Student: The target is 5-hydroxyisourate hydrolase from Clupeocephala.

Target sequence: MSAFRLQQLEGHILSKNKITTMAGSPSPLTTHVLNTAAGVPGSNMTIKLYQQDSVTKVWQLINTGTTNDDGRCPGLITKQQFIPGEYKMHFETARYWAGMGESSFYPYVEIAFTITDADQKYHVPLLVSRFSYSTYRGS

Starting nanobody: QLQLVESGGGLVQAGGSMRLSCAASGTITTYAMGWHRQAPGKQRELVAKIYKDYTKYDDSVKGRFTISRDNTKNTVYLQMNSLKVEDTAVYYCAAAFFGPGTEEYWGQGTQVTVSS

In silico complex, binder last:
């Protein structure tokens, strides 16, 4: 499924559930967890954002957050922190499903990506079920 | 905790130049260092940032302001040239720590006033 088709699915889920978030401080990097099995936001999921040191190749934890009722996790990184480099988001998916009384094939999901132009905004969502996940790059 | 002290602010005529300094209490090499400003009645905005060899400027100051650092002195500078009245603000130095909680360390600020 192409990134365009995945973005359309995200929009369909959002419109179906009438999910609205208040505008806050601009963030250069955003995510959104969508439970595709139930067609709802993936709320209360723990997300950890890491940046790789370009010299040592060590993953440094930037922030830990928990998705809100809209499945969003604002404030993972600030404009000042956002520089070119390698990033990954770690999603605690098994804990999320266990909280709903279900198992997950995935103990966690990690999405790694490269930022070359830190002056732009990036959206990296997780569309997840117990047996499948997808992501795409938005803006 | 990293402590930051700004200096070098004051009154300057439009078209003039000024250099701000930010002295840090410890090593700055592992932080994304930045200058922010807050004009009266406005929200604080990032003006420039530096991490290793990467620098970035707000469009309003591009070509006029230069951020730099001296890692041996744990000091960050903001060279401000061709100053305009709209550059009048309190300028804050900030250090963005990479770790849990994403809190930034901030100085107390230094006033820059540009007169016409």
């Amino acid at each position: 499924m192409s990134a365009f088709r995945l973005q359309q699915l995200e929009g369909h889920i959002l419109s179906k559930n009438k999910i609205t978030t208040m505008a806050g401080s601009p963030s250069p990097l955003t995510t959104h967890v969508l439970n595709t099995a139930a067609g709802v936001p993936g709320s209360n999921m723990t997300i950890k954002l890491y940046q790789q040191d370009s010299v040592t190749k060590v993953w440094q934890l930037i922030n830990t957050g928990t998705t809100n009722d809209d499945g969003r996790c604002p404030g993972l990184i600030t404009k000042q922190q956002f520089i070119p480099g390698e990033y990954k988001m770690h999603f605690e998916t098994a804990r999320y499903w266990a909280g709903m009384g279900e198992s997950s094939f995935y103990p966690y999901v990690e999405i790694a990506f490269t930022i070359t132009d830190a002056d732009q905004k990036y959206h990296v969502p997780l569309l997840v079920s117990r047996f499948s996940y997808s992501t795409y790059r938005g803006s | 905790q990293l402590q930051l002290v700004e200096s070098g602010g004051g009154l300057v005529q439009a078209g003039g130049s000024m250099r701000l300094s930010c002295a840090a209490s410890g090593t700055i090499t592992t932080y994304a260092m930045g200058w922010h400003r807050q004009a009266p009645g406005k929200q604080r905005e990032l003006v420039a940032k530096i991490y290793k060899d990467y620098t970035k400027y707000d469009d309003s100051v591009k070509g006029r302001f230069t951020i730099s650092r001296d890692n041996t002195k744990n000091t960050v500078y903001l060279q401000m040239n061709s100053l305009k009245v709209e550059d009048t603000a309190v300028y804050y130095c900030a250090a963005a720590f990479f770790g849990p909680g994403t809190e930034e360390y901030w100085g107390q600020g230094t006033q820059v006033t540009v007169s016409s």

Tutor: All structures and binding changes here are computed predictions, not laboratory measurements.

Student: Numbering sequentially along each chain, the first design has p.Lys49Phe and p.Lys52Tyr in the binder's CDR2. The start has no reliable pose, so neither lysine has known contacts. Is this an upgrade?

Tutor: No, a predicted downgrade. Trading two positive charges for aromatic rings still gives no credible placement, so contacts cannot explain it. The start remains the working design.

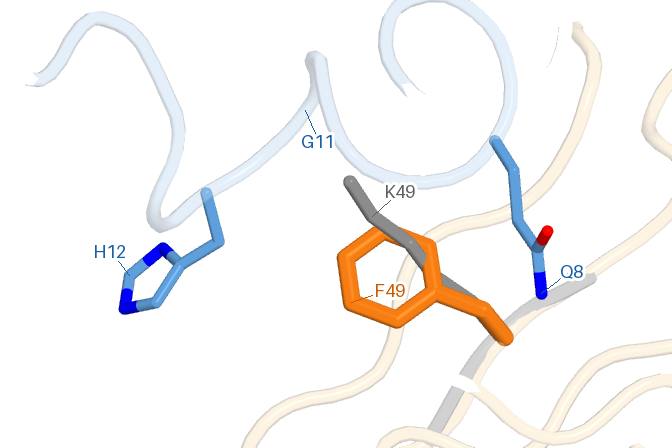
Binder mutation p.Lys49Phe, with the old binder laid onto the new pose, shows the old side chain in gray, the new in orange, and target Gln8, Gly11 and His12 in blue. Each close-up shows one of several predicted models, with close polar atoms joined by dashes; the text counts only contacts that most of the models share.

Student: Binder Tyr54, also in CDR2, has no assignable partners either. Does p.Tyr54Pro weaken or strengthen binding?

Tutor: It weakens predicted binding and is dropped. Proline removes an aromatic ring and restricts the backbone, but with the pose still uncertain, either explanation is a guess.

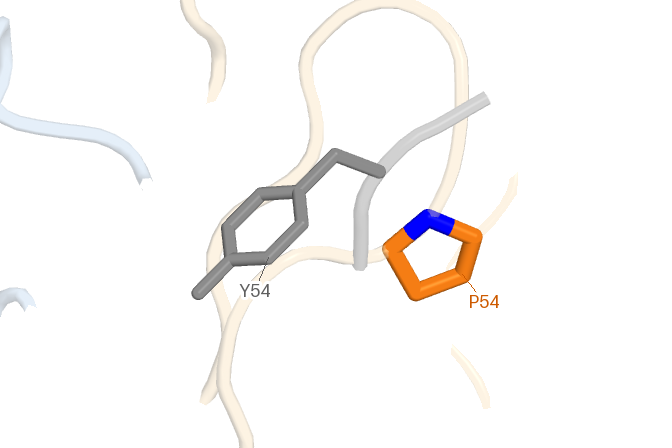
Mutation p.Tyr54Pro, with the old binder laid onto the new pose, has no target residue near enough to draw.

Student: Next come p.Ala32Val in CDR1 and p.Thr102Ser in CDR3, again with the old contacts unknown. Is binding lost?

Tutor: No, the predicted gain is large, and this becomes the working design. A defined pose appears: binder Val32 rests against target Gln81 and Ile83, with a backbone hydrogen bond to Gln80, while binder Ser102 hydrogen-bonds to target Asn63. Valine's extra methyl groups may fill a gap, though neither mutation can be credited alone.

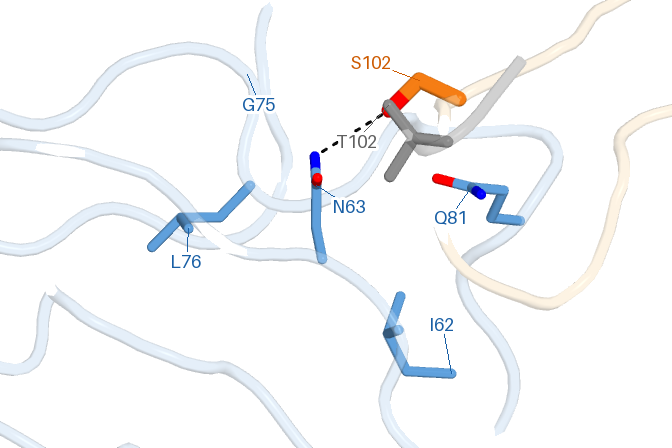
Mutation p.Thr102Ser appears with target Ile62, Asn63 and Gln81.

Student: Binder Ala96 in CDR3 lies against Gln80 and Gln81 in a target helix. Is p.Ala96Asn an upgrade?

Tutor: Yes, a predicted upgrade, and it carries forward. Yet Asn96 touches only target Gln80. Binder Val32 also leaves target Ile83, and binder His36 and Glu104 lose hydrogen bonds to target Gln80 and Thr78, respectively. The contacts don't explain this gain.

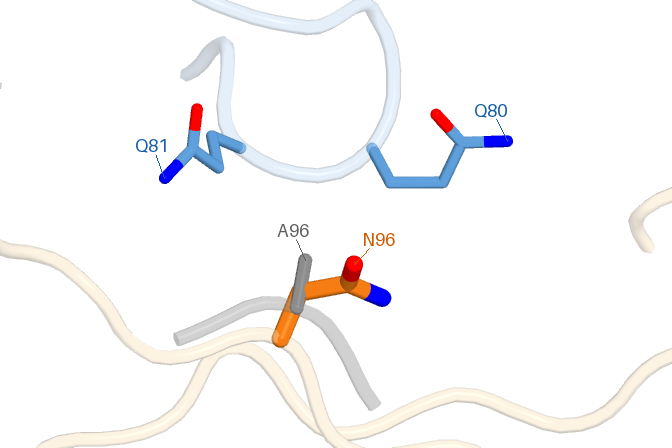
Mutation p.Ala96Asn appears with target Gln80 and Gln81.

Student: In CDR3, binder Phe97 makes a backbone hydrogen bond to target Gln81. Binder Phe98 makes one to target Gln60 and touches Gln51, Ile62, Gln81 and Ile83. Do p.Phe97Trp and p.Phe98Leu weaken or strengthen binding?

Tutor: They weaken it in the model, so the working design stands. Trp97 keeps the backbone bond, while Leu98 reaches only target Ile62 and Gln81. Either tryptophan's bulk or leucine's shorter reach could be responsible.

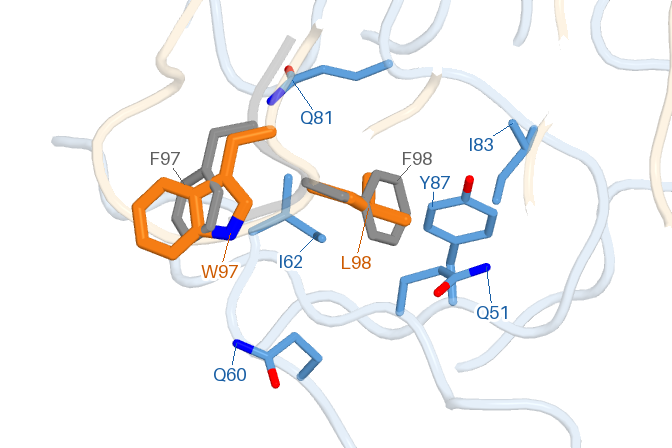
Mutations p.Phe97Trp and p.Phe98Leu appear with target Gln51, Gln60, Ile62, Gln81 and Ile83.

Student: Starting from those same phenylalanine contacts, is binding lost with p.Phe97Leu and p.Phe98Ser?

Tutor: Yes, predicted binding declines steeply, and no dependable pose remains. Small, polar serine is probably poor cover for the target's isoleucines, although the change at binder position 97 may contribute.

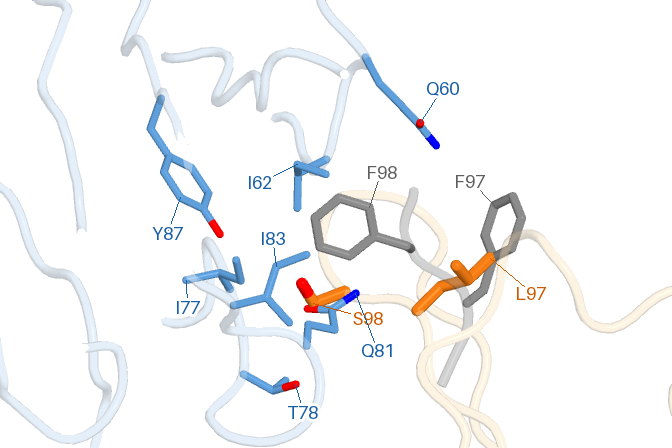
Mutations p.Phe97Leu and p.Phe98Ser are laid onto the earlier pose beside target Ile62, Gln81 and Ile83.

Student: Binder Val32 leans on target Gln81, and binder Ser102 now just grazes target Asn63. Is p.Val32Leu with p.Ser102Glu an upgrade?

Tutor: No, a large predicted downgrade, without a settled placement. Both side chains grow and one gains a charge, so crowding or an unpaired carboxylate may be the trouble.

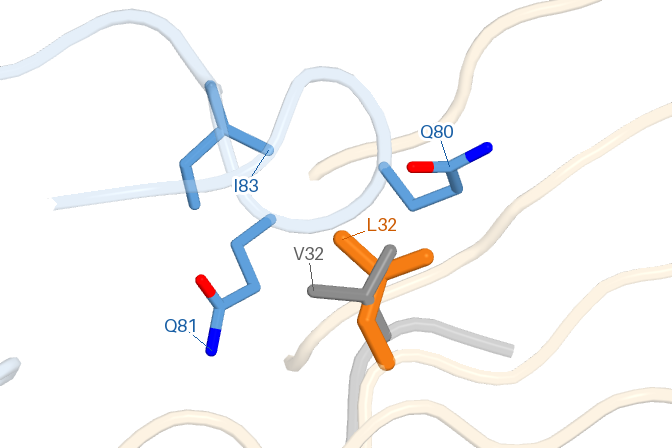
Mutation p.Val32Leu appears with target Gln80, Gln81 and Ile83.

Student: Binder Lys49 hydrogen-bonds to the backbone of target Lys79 and Phe82, and binder Phe97 has its backbone bond to target Gln81. Do p.Lys49Gln and p.Phe97Asn weaken or strengthen binding?

Tutor: They greatly weaken computed binding, leaving the pose unresolved. Lysine's charged amine can serve several backbone carbonyls at once, which shorter, neutral glutamine may not manage. Losing the ring at binder position 97 could matter too.

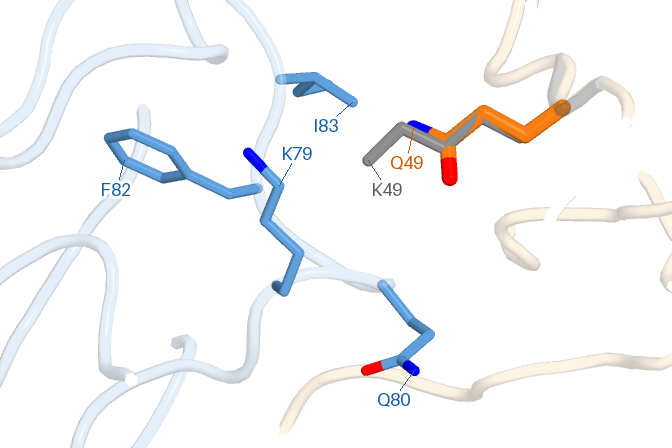
Mutation p.Lys49Gln is laid onto the earlier pose beside target Lys79, Gln80 and Phe82.

Student: Near Lys49 and its two bonds, binder Tyr51 in CDR2 sits against target Ile83. Is binding lost with p.Lys49Pro and p.Tyr51Phe?

Tutor: Yes, it is predicted to fall sharply, with no trustworthy pose. Phenylalanine keeps the ring, whereas proline cannot donate lysine's hydrogen bonds. That makes proline the likelier culprit, though the pairing leaves it unproven.

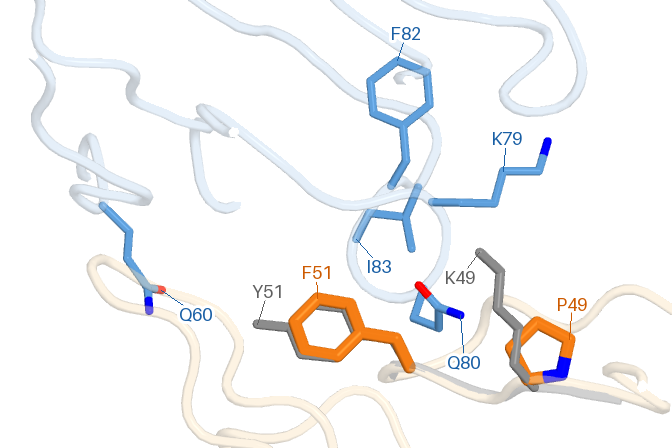
Mutations p.Lys49Pro and p.Tyr51Phe are laid onto the earlier pose beside target Lys79, Phe82 and Ile83.

Student: Binder Phe98 spans target Gln51, Ile62, Gln81 and Ile83, with its backbone bond to Gln60. Is p.Phe98Leu alone an upgrade?

Tutor: No, more of a sidegrade in the prediction, so Phe98 stays. Leucine retains only target Ile62 and Gln81, which apparently offers enough hydrophobic contact. This points to Trp97 as the liability when it accompanies Leu98.

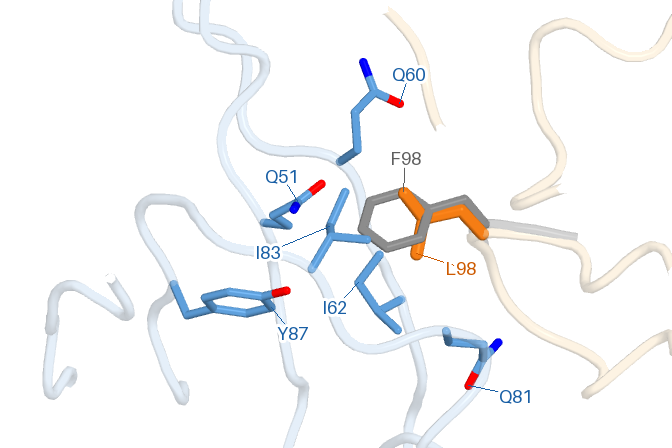
Mutation p.Phe98Leu appears with target Gln51, Ile62, Gln81 and Ile83.

Student: Binder Tyr54 covers Ile83 and Pro84 in a target loop, and binder Pro100 in CDR3 meets Leu61 on a target strand. Do p.Tyr54Leu and p.Pro100Lys weaken or strengthen binding?

Tutor: They weaken modelled binding severely, and the binder cannot be placed reliably. Two nonpolar contacts may suffer together, and replacing proline could loosen CDR3.

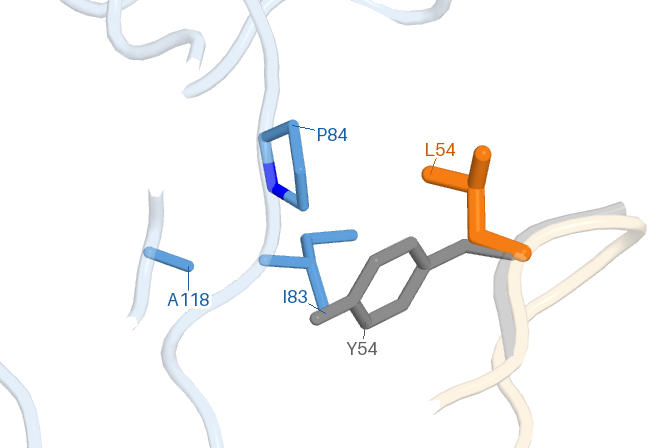
Mutation p.Tyr54Leu is laid onto the earlier pose beside target Ile83, Pro84 and Ala118.

Student: Is binding lost with p.Tyr54Leu alone, changing just the ring over target Ile83 and Pro84?

Tutor: Yes, predicted binding again drops a long way. Leu54 keeps target Ile83 but misses Pro84. Binder Phe98 also leaves target Ile83, and binder Pro100 leaves target Leu61. New hydrogen bonds, from binder Asp53 to target Ser54 and from the binder's Gly99 backbone to target Gln81, don't compensate. Tyrosine's broad ring probably helps seat the whole interface.

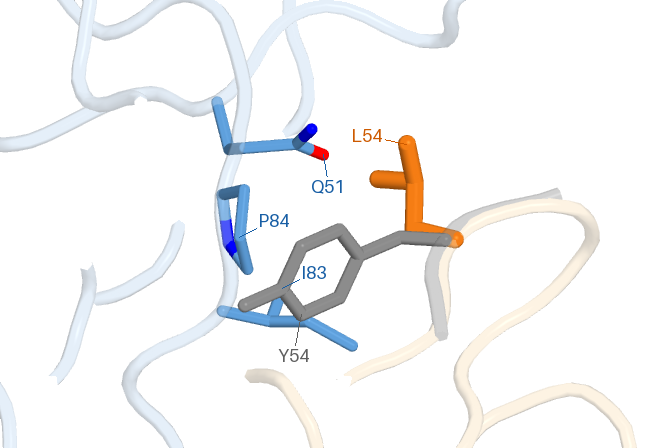
Mutation p.Tyr54Leu, with the old binder laid onto the new pose, appears with target Gln51, Ile83 and Pro84.

Student: Binder Phe97 bonds through its backbone to target Gln81, and binder Pro100 rests on target Leu61. Is p.Phe97Thr with p.Pro100Tyr an upgrade?

Tutor: No, a computed downgrade. Thr97 keeps the bond, but Tyr100 only brushes target Leu61, and the pose moves. Binder Val32 gains contact with target Gln80 and Ile83, including a backbone bond to Gln80, while binder Phe98 loses its bond to target Gln60. Either mutation might reshape CDR3.

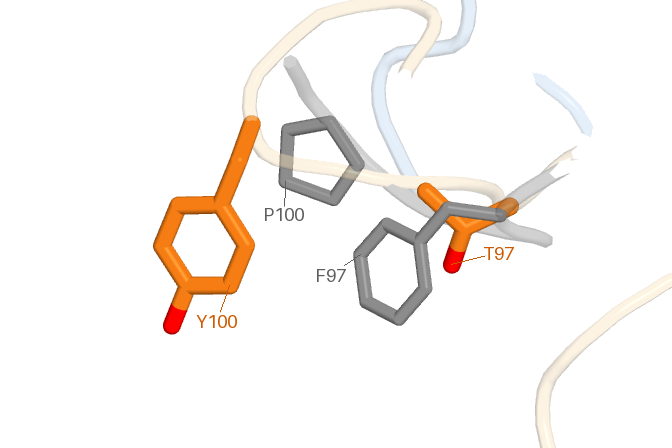
Mutations p.Phe97Thr and p.Pro100Tyr, with the old binder laid onto the new pose, have no target residue near enough to draw.

Student: Binder Lys56 in CDR2 forms a salt bridge with target Asp119, and binder Asn96 touches target Gln80. Do p.Lys56Ser and p.Asn96Leu weaken or strengthen binding?

Tutor: They strengthen predicted binding, and both enter the working design. Ser56 hydrogen-bonds to target Asp119, and Leu96 nestles against target Thr78, Gln80 and Gln81. Binder Val32 adds contact with target Gln80 and Ile83 and a backbone bond to Gln80. Binder Lys52 loses its salt bridge to target Asp53, and binder Phe98 its bond to target Gln60. Leucine plausibly suits the nonpolar parts of threonine and glutamine, but the credit cannot be divided.

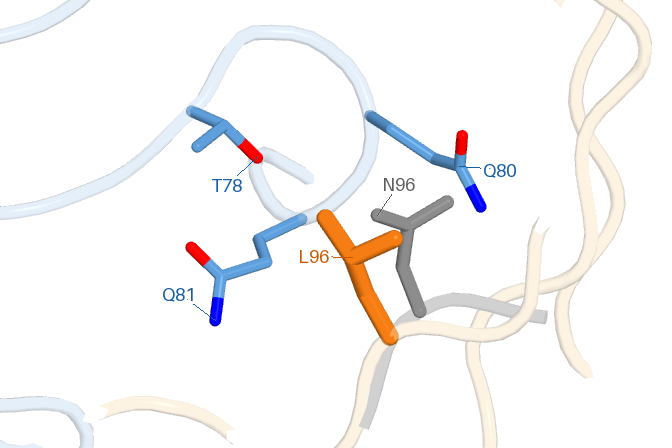
Mutation p.Asn96Leu appears with target Thr78, Gln80 and Gln81.

Student: Binder Lys49 holds the backbone of target Lys79 and Phe82 and touches Gln80. Binder Gly99 in CDR3 bonds backbone to backbone with target Leu61. Is binding lost with p.Lys49Trp and p.Gly99Thr?

Tutor: Yes, a steep decline is predicted, with no convincing pose, and neither is kept. Tryptophan is bulky and lacks the charged amine, while threonine may resist a backbone shape that glycine allows. Either could unseat the binder.

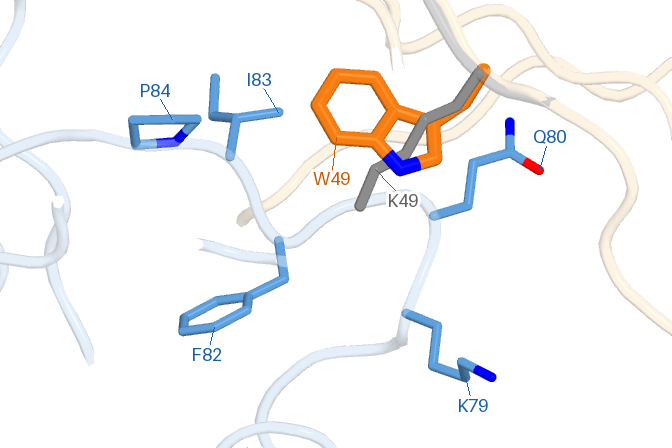
Mutation p.Lys49Trp is laid onto the earlier pose beside target Lys79, Gln80 and Phe82.

Student: Which design ranks highest overall?

Tutor: The one carrying p.Ala32Val, p.Lys56Ser, p.Ala96Leu and p.Thr102Ser. Its predicted binding is far better than the start's, with moderate confidence in the interface.

Its sequence: QLQLVESGGGLVQAGGSMRLSCAASGTITTYVMGWHRQAPGKQRELVAKIYKDYTSYDDSVKGRFTISRDNTKNTVYLQMNSLKVEDTAVYYCAALFFGPGSEEYWGQGTQVTVSS

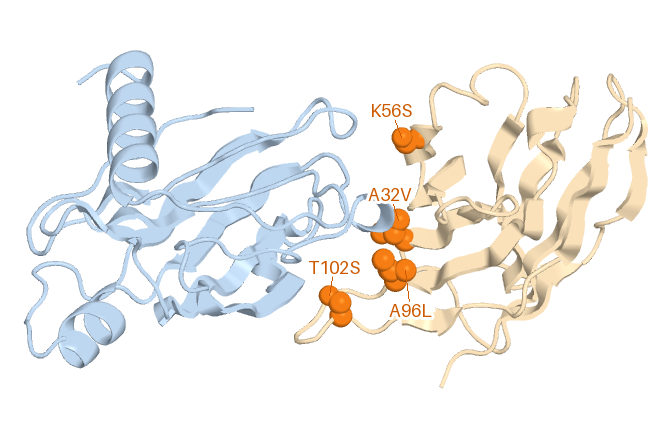
The final complex shows the target in pale blue and the binder in pale orange, with side chains that differ from the start as orange spheres.

Student: What does this target want from a binder?

Tutor: The predictions favor hydrogen bonds around the target's Lys79 to Gln81 helix, with nonpolar cover beside it. On the binder, that means lysine at 49 to reach target backbone carbonyls, His36 and the Ala94 backbone bonding to target Gln80, and Tyr51 and Tyr54 over target Ile83. The clearest single-mutation evidence supports Tyr54, which also covers target Pro84.

The favored binder also has compact valine at 32, leucine at 96 and serines at 56 and 102, though these arrive in pairs. Its Phe97 backbone bonds to target Gln81, phenylalanine or leucine at 98 covers target Ile62, and its Gly99 and Pro100 fit against target Leu61.

The predictions disfavor leucine or proline at binder position 54. With less certainty about individual blame, they also disfavor replacing binder Lys49, Phe97, Gly99 or Pro100, putting serine at 98, or combining leucine at 32 with glutamate at 102.